# Editing a nanobody against a BrnT family toxin

The target, a BrnT family toxin from Pseudomonadota: MNLDWDEEKRRATLAHRELDFADCAEVFADVTFEFPDKRKDYGEARTVCIGFLKNRMVAVVYMQRGDTRRIISMRKCNEREIKIYRERLAG

The starting nanobody (VHH): QWQLVESGGGLVQAGGSLRLSCTASGFTISRYPVGWYRQTAGNEREWVAFITGAGNAGYADSVKGRFTISRDNAKNTVYLQMNSLKPEDTAVYYCATRDFSPGRRYSWGQGTPVTVSS

Here is the predicted structure of the unmutated complex.
């Protein structure tokens, strides 16, 4: 599986959120919970992936393009999201 | 056949510590997420903590800062270190795991009772 992204967005996310899109491979390699991003019509399907990076629950939005995942955004989950998703990730 | 066995419970005074163990047989525990849960009589089971296959951990708000989950791969065992115990931590503690097949859970052992006295 290959990763792709907008490099300026990666650098901004790293600078402002201390999260690097390049680390998404670690997120995807551990336990995840995924669902379609249906907040609006993006023209191309987007997936929300809830997982972990360095003991932090994170949300990664990506588009699947063949064998490549294009990373759209990455952020830390807020307290409400952590409460909602922790049992789904643990089972 | 997959089994998980909890141990390490007992009676302890408030402020004390206990370490619970969850030992797996029939599978490699580090390949799957493991959760700790607790239950008091007449109530639904409450999630306490989990550890993922990569070692990421999460905790319920009621135990954060006091409980630590860890894993010893050589012993095929997940631990729950419980410090600064309070009477409200009194419960039967269970560990559980699943693979990532939809809807599967493999083991709720018999549990290990913990009583915290004042």
């Amino acid at each position: 599986m290959n990763l792709d992204w907008d490099e300026e967005k990666r650098r901004a996310t790293l600078a402002h959120r201390e999260l690097d899109f390049a680390d998404c491979a670690e997120v995807f390699a551990d336990v995840t919970f995924e669902f379609p991003d249906k907040r609006k019509d993006y023209g191309e399907a987007r997936t929300v992936c809830i997982g972990f990076l360095k003991n932090r629950m994170v949300a990664v939005v990506y588009m699947q393009r063949g064998d490549t995942r294009r990373i759209i955004s990455m952020r830390k989950c807020n307290e409400r999201e952590i409460k909602i998703y922790r049992e789904r990730l643990a089972g | 056949q997959w089994q998980l066995v909890e141990s390490g419970g007992g009676l302890v005074q408030a402020g004390g510590s206990l370490r619970l163990s969850c030992t797996a047989s029939g599978f490699t525990i580090s390949r799957y997420p493991v959760g700790w849960y607790r239950q008091t009589a007449g109530n639904e089971r409450e999630w306490v903590a989990f550890i993922t296959g990569a070692g990421n951990a999460g905790y319920a708000d009621s135990v954060k800062g006091r409980f630590t989950i860890s894993r010893d791969n050589a012993k095929n065992t997940v631990y729950l270190q419980m410090n600064s115990l309070k009477p409200e931590d009194t419960a039967v503690y269970y560990c559980a795991t699943r693979d990532f097949s939809p809807g599967r859970r493999y083991s709720w052992g018999q549990g290990t009772p913990v009583t915290v006295s004042s």

The site combines the target's nonpolar Val31 and Phe52, its polar loop residues Asp30 and Asn55, and its C-terminal helix and tail, from Arg86 to Gly91. The binder's CDR2 makes most of the starting contacts, with help from CDR3 and framework Trp47. Numbering is sequential along each chain and follows no antibody scheme.

All structures and binding outcomes here are computed rather than measured. Each variant is built on and compared with the baseline, the best design so far.

## F50Y and T52A

In CDR2, Phe50 rests against the target's Phe52 and Ala90, while Thr52 hydrogen-bonds to target Asp30 and touches Val31 and Phe52. Relative to the baseline, F50Y with T52A is predicted to disfavor complex formation. No reliable pose emerges. Burying a new hydroxyl or losing the bond to Asp30 could each be responsible.

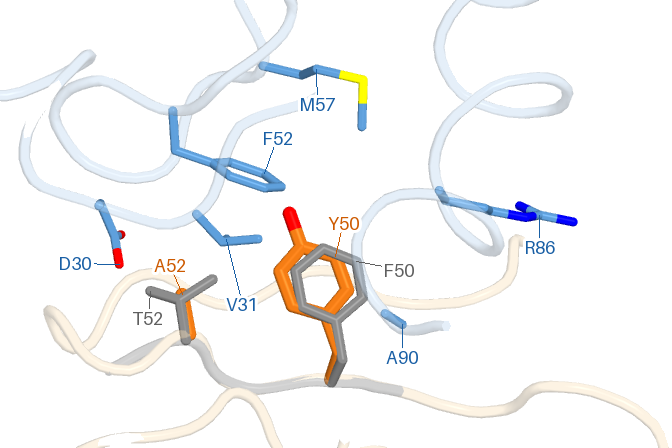
F50Y and T52A laid onto the earlier pose near target Asp30, Val31 and Phe52, with old side chains gray, new ones orange and target residues blue. Here and below, any dashes link polar atoms that lie close in one sampled model; only those that persist from model to model count as bonds in the text.

## F50K

This edit puts lysine in place of the ring lying against target Phe52 and Ala90. The variant's modelled grip loosens. Its placement is uncertain, but a charged amine probably suits this nonpolar patch poorly.

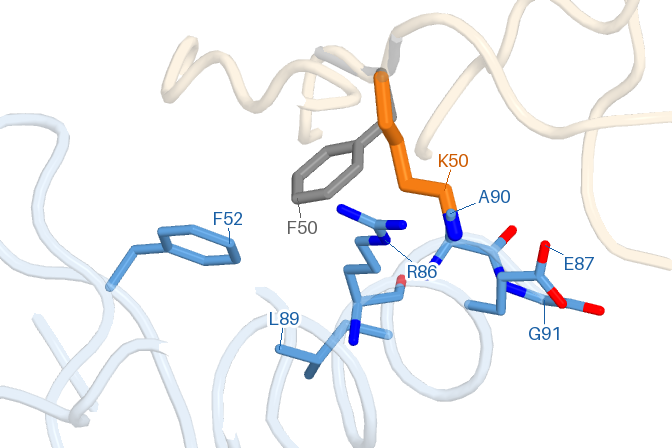
F50K laid onto the earlier pose near target Phe52, Leu89 and Ala90.

## A54G

Ala54 in CDR2 touches target Asp30 and hydrogen-bonds to it through its own backbone. Introduced into this binder, A54G is a predicted improvement for binding, and it is carried forward. The backbone bond survives, and framework Tyr37 gains a bond to the backbone of target Ala90. Removing the methyl may let the loop settle more comfortably around the carboxylate.

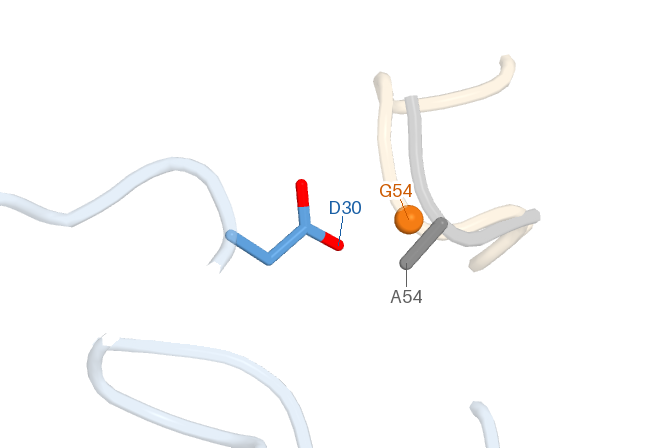
A54G beside target Asp30.

## A57T and Y106N

The backbone of CDR2 Ala57 bonds to target Asn55, whereas Tyr106 in CDR3 has no consistent partner. Together the edits are predicted to favor complex formation, and both join the baseline. Thr57 keeps the backbone bond and Asn106 finds no lasting contact, so the contacts do not explain the gain.

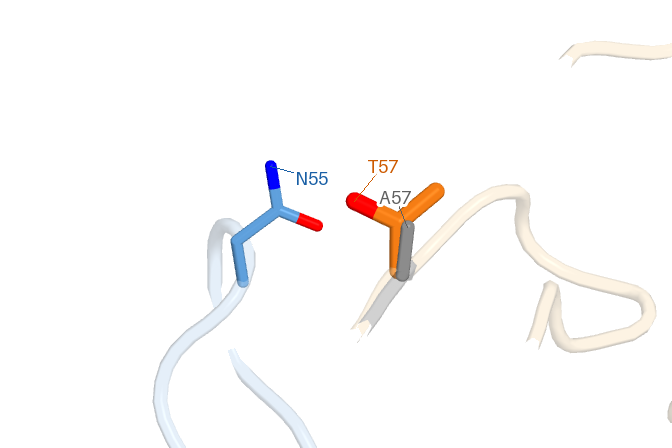
A57T beside target Asn55.

## F50L

Binder Phe50 now sits against target Phe52 and Leu89. With leucine there, the predicted grip loosens. Leu50 reaches Phe52 but not Leu89. Nearby, binder Tyr37 switches its bond from the backbone of target Ala90 to that of Arg86, and Ala90 trades binder Trp47 for Asn106. Nonpolar character alone seems insufficient without the ring's size and shape.

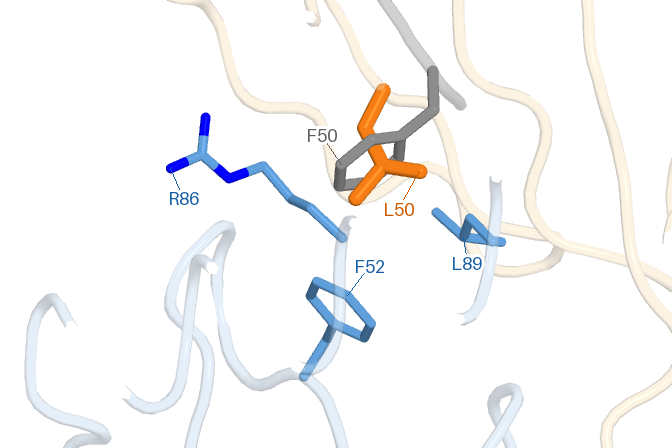
F50L among target Phe52, Arg86 and Leu89.

## P33I and G53P

Pro33 in CDR1 contacts target Val31 and Leu89, and Gly53 in CDR2 only grazes target Asp30. The pair is a computed improvement for binding, and both edits are kept. Ile33 holds the same partners, while Pro53 adds contact with Val31. Better coverage of that valine or a stiffer CDR2 could help, though neither edit is tested alone.

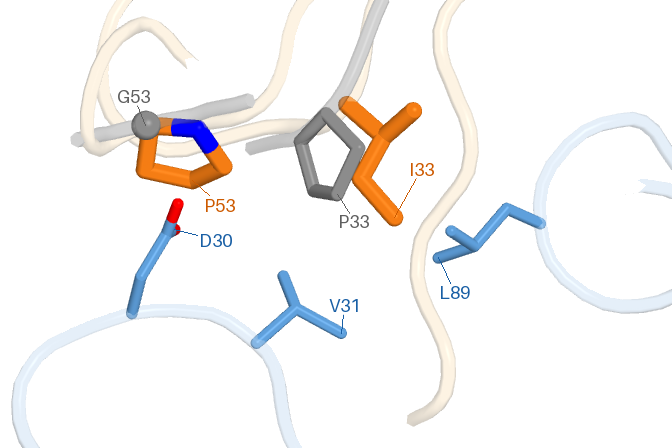
P33I and G53P with target Asp30, Val31 and Leu89.

## R98S

In this baseline, CDR3 Arg98 hydrogen-bonds to the backbone of target Arg88 and Leu89. R98S is predicted to disfavor complex formation. Ser98 touches Leu89 and bonds to its backbone but misses Arg88. Binder Asn56 gains a bond to the backbone of target Lys54, and binder Phe100 meets target Thr32. Arginine's reach and charge probably suit the free carbonyls at the helix end better.

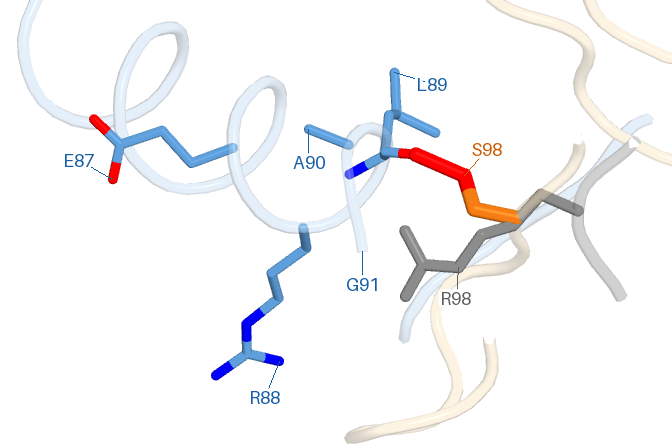
R98S beside the target stretch from Glu87 to Gly91.

## N56T

Asn56 in CDR2 bonds to target Asp30 and the Asn55 backbone while leaning on Phe52. The modelled grip of the N56T variant loosens sharply. There is no trustworthy pose to inspect, but a short, branched threonine is unlikely to bridge those partners as the amide does.

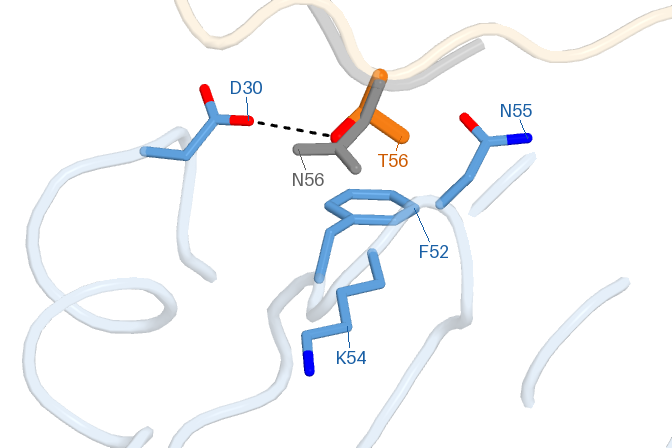
N56T with target Asp30, Phe52, Lys54 and Asn55.

## T52R, R98K and F100W

Binder Thr52 engages target Asp30 and Val31, while binder Arg98 and Phe100 both meet target Arg88 and Leu89. These edits together are a large predicted setback for binding. The nanobody docks differently: Arg52 bonds to the backbone of target Thr32 and Leu89, Lys98 forms a salt bridge with target Asp30, and Trp100 lies against target Arg56 and Ile82. The bulkier side chains may not fit the original arrangement, though no single edit can be blamed.

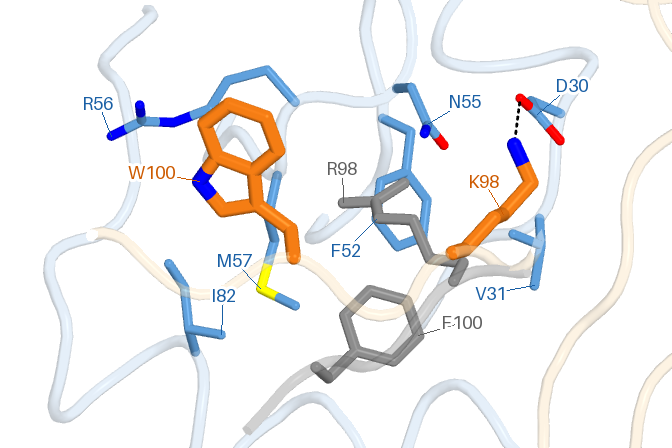
F100W and R98K, with the old binder laid onto the new pose, near target Asp30, Arg56 and Ile82.

## P53I and R98Y

Binder Pro53 touches target Val31, and Arg98 holds the target backbone at Arg88 and Leu89. Relative to the baseline, this pair is expected to strongly disfavor complex formation. Ile53 leaves Val31 and only brushes target Asp30. Tyr98 lies on target Leu89 and Ala90, bonding to the latter's backbone. Losing proline's packing and arginine's bonds may both contribute.

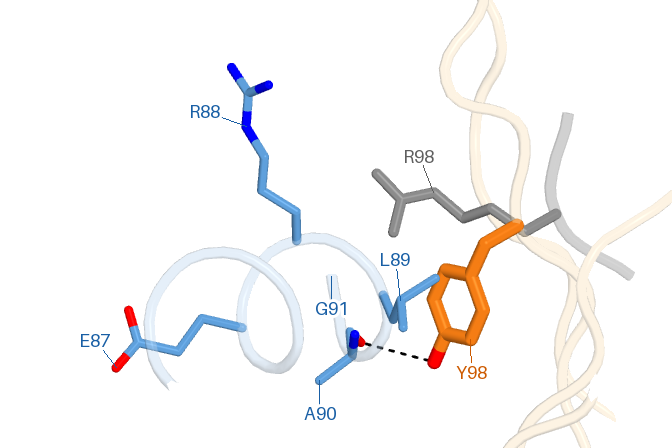
R98Y near target Arg88, Leu89 and Ala90.

## T57L and R98Y

Binder Thr57 now bonds to target Asn55 through both backbone and side chain, and Arg98 caps the target helix. With T57L and R98Y, the predicted grip loosens. Leu57 keeps only the backbone bond, and Tyr98 touches target Arg88 and Leu89 without bonding to them. The lost polar contacts are a plausible cause. The milder loss also hints that P53I added to the previous variant's cost.

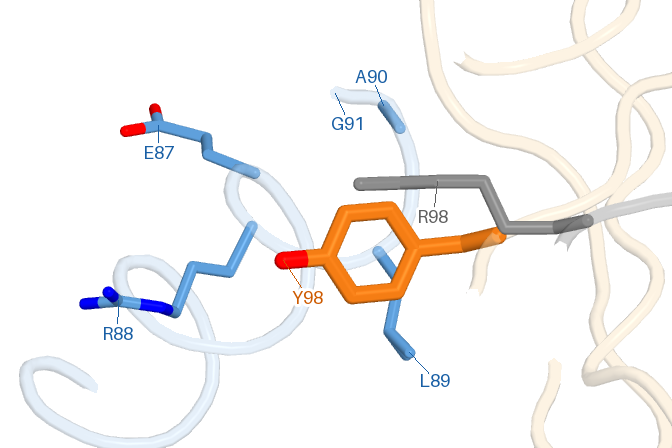
R98Y alongside target Glu87 through Gly91.

## F50S, G54D and N56Y

Binder Phe50 contacts target Phe52, Arg86 and Leu89, while the Gly54 backbone and Asn56 both bond to target Asp30. Changing all three is a major setback for computed binding. No dependable pose results. Each edit is suspect: serine removes the ring, aspartate brings like charge toward Asp30, and tyrosine replaces the bridging amide.

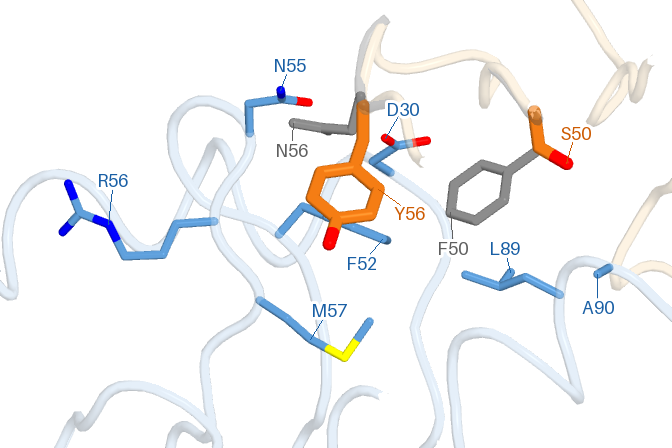
N56Y and F50S laid onto the earlier pose near target Asp30, Phe52, Asn55 and Leu89.

## I33V and F100A

Binder Ile33 touches target Val31 and Leu89, and Phe100 in CDR3 covers target Arg88 and Leu89. Trimming both is predicted to leave complex formation about the same, so the baseline stands. Val33 keeps its partners, Ala100 makes no stable contact, and binder Pro53 slips off Val31. The ring at position 100 appears dispensable despite lying at the interface.

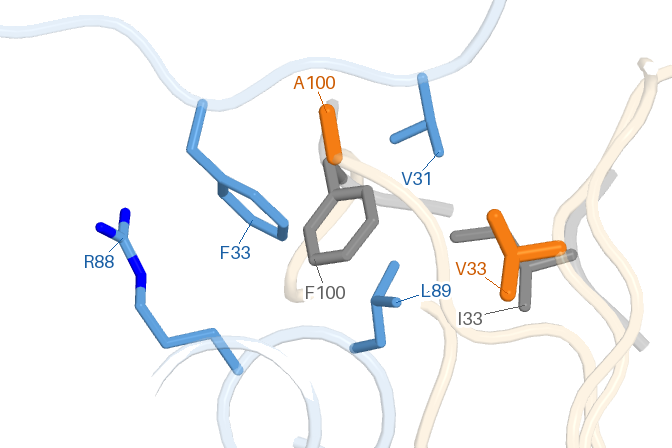
I33V and F100A with target Val31, Phe33, Arg88 and Leu89.

## F100A, P102T and R105W

Of these CDR3 residues, only Phe100 steadily touches the target, at Arg88 and Leu89. The variant's modelled grip tightens, and all three edits are carried forward. Ala100 skims target Val31, Thr102 has no regular partner, and Trp105 settles against target Gly91. A broad indole over the target's terminus could explain the gain, but that edit is not isolated.

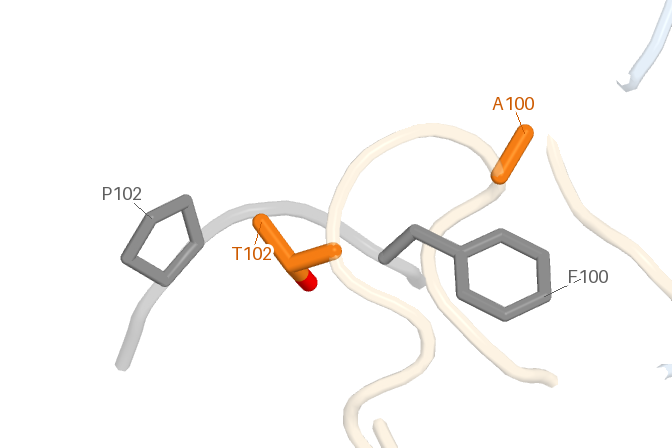
F100A and P102T, with the old binder laid onto the new pose and no target residue close enough to draw.

## I33V and T57I

Binder Ile33 now rests on target Val31, and Thr57 retains its bonds to target Asn55. In this baseline, the pair is a large predicted setback for binding. Val33 shifts to target Leu89, binder Ala100 meets Val31, and Ile57 keeps only the backbone bond. Since I33V was tolerated alongside F100A, the missing hydroxyl is the likelier culprit. The T57L variant also lacks it and suffers less, however, so the size of this loss is unexplained.

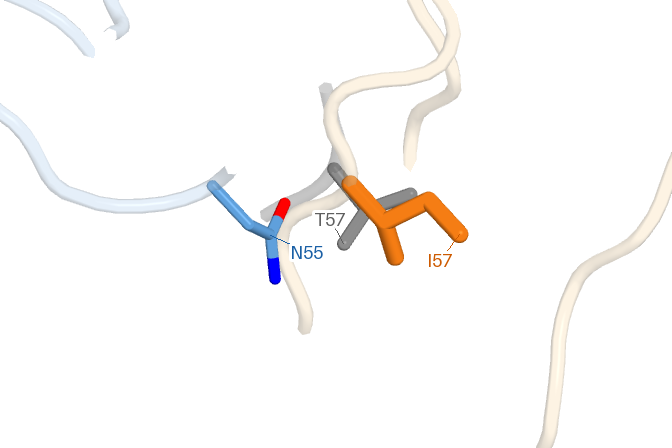
T57I beside target Asn55.

## T52N and R98E

Binder Thr52 bonds to target Asp30 and touches Val31, while Arg98 bonds to the target backbone at Arg88 and Leu89. These edits are predicted to strongly disfavor complex formation. The binder cannot be placed with confidence. Glutamate cannot donate arginine's hydrogen bonds, and asparagine lacks threonine's methyl, so either could matter.

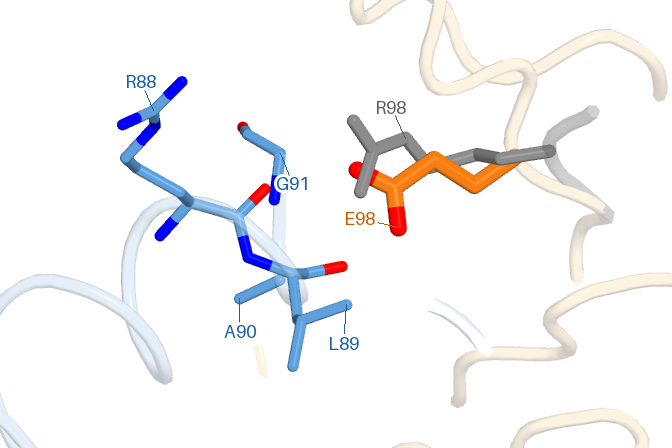
R98E laid onto the earlier pose near target Arg88 through Gly91.

## The resulting design and what the target favors

The best design overall comes from the F100A, P102T and R105W variant: QWQLVESGGGLVQAGGSLRLSCTASGFTISRYIVGWYRQTAGNEREWVAFITPGGNTGYADSVKGRFTISRDNAKNTVYLQMNSLKPEDTAVYYCATRDASTGRWNSWGQGTPVTVSS

It also carries A54G, A57T, Y106N, P33I and G53P. It is predicted to bind far better than the start, with a confidently modelled interface.

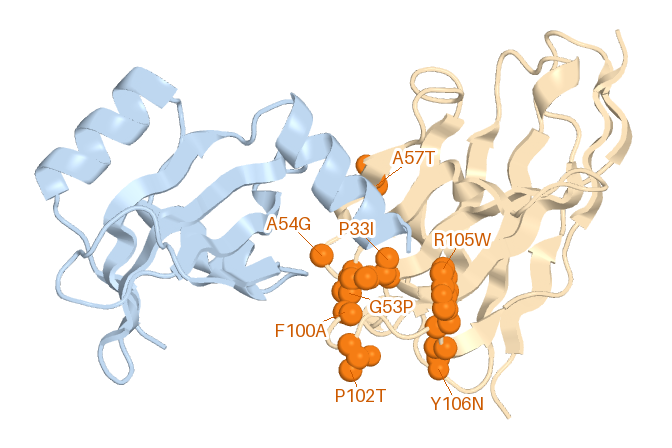
The whole final complex, with the target pale blue, the binder pale orange and side chains that differ from the start as orange spheres.

The predictions favor a closely fitted polar CDR2 around target Asp30 and Asn55: a small hydroxyl side chain at binder position 52, glycine at 54, an amide at 56 and threonine at 57. Beside it they favor nonpolar cover, with binder Phe50 on target Phe52 and Leu89, and Ile33, which arrived with Pro53, on target Val31.

At the target's C-terminal end, they favor a long, positive hydrogen-bond donor, Arg98, and possibly a broad ring at binder position 105, while position 100 can be small. Binder Tyr37 and Trp47 hold target Ala90, and target Arg86 meets Trp47, the Tyr59 backbone and, through a salt bridge, Asp61. These supporting positions were not varied.

The clearest things to avoid, judging by the predictions for single edits, are a charged or smaller side chain at 50, threonine for the amide at 56, and a short residue at 98. Combined edits also argue against replacing Thr52 or making position 57 purely hydrophobic.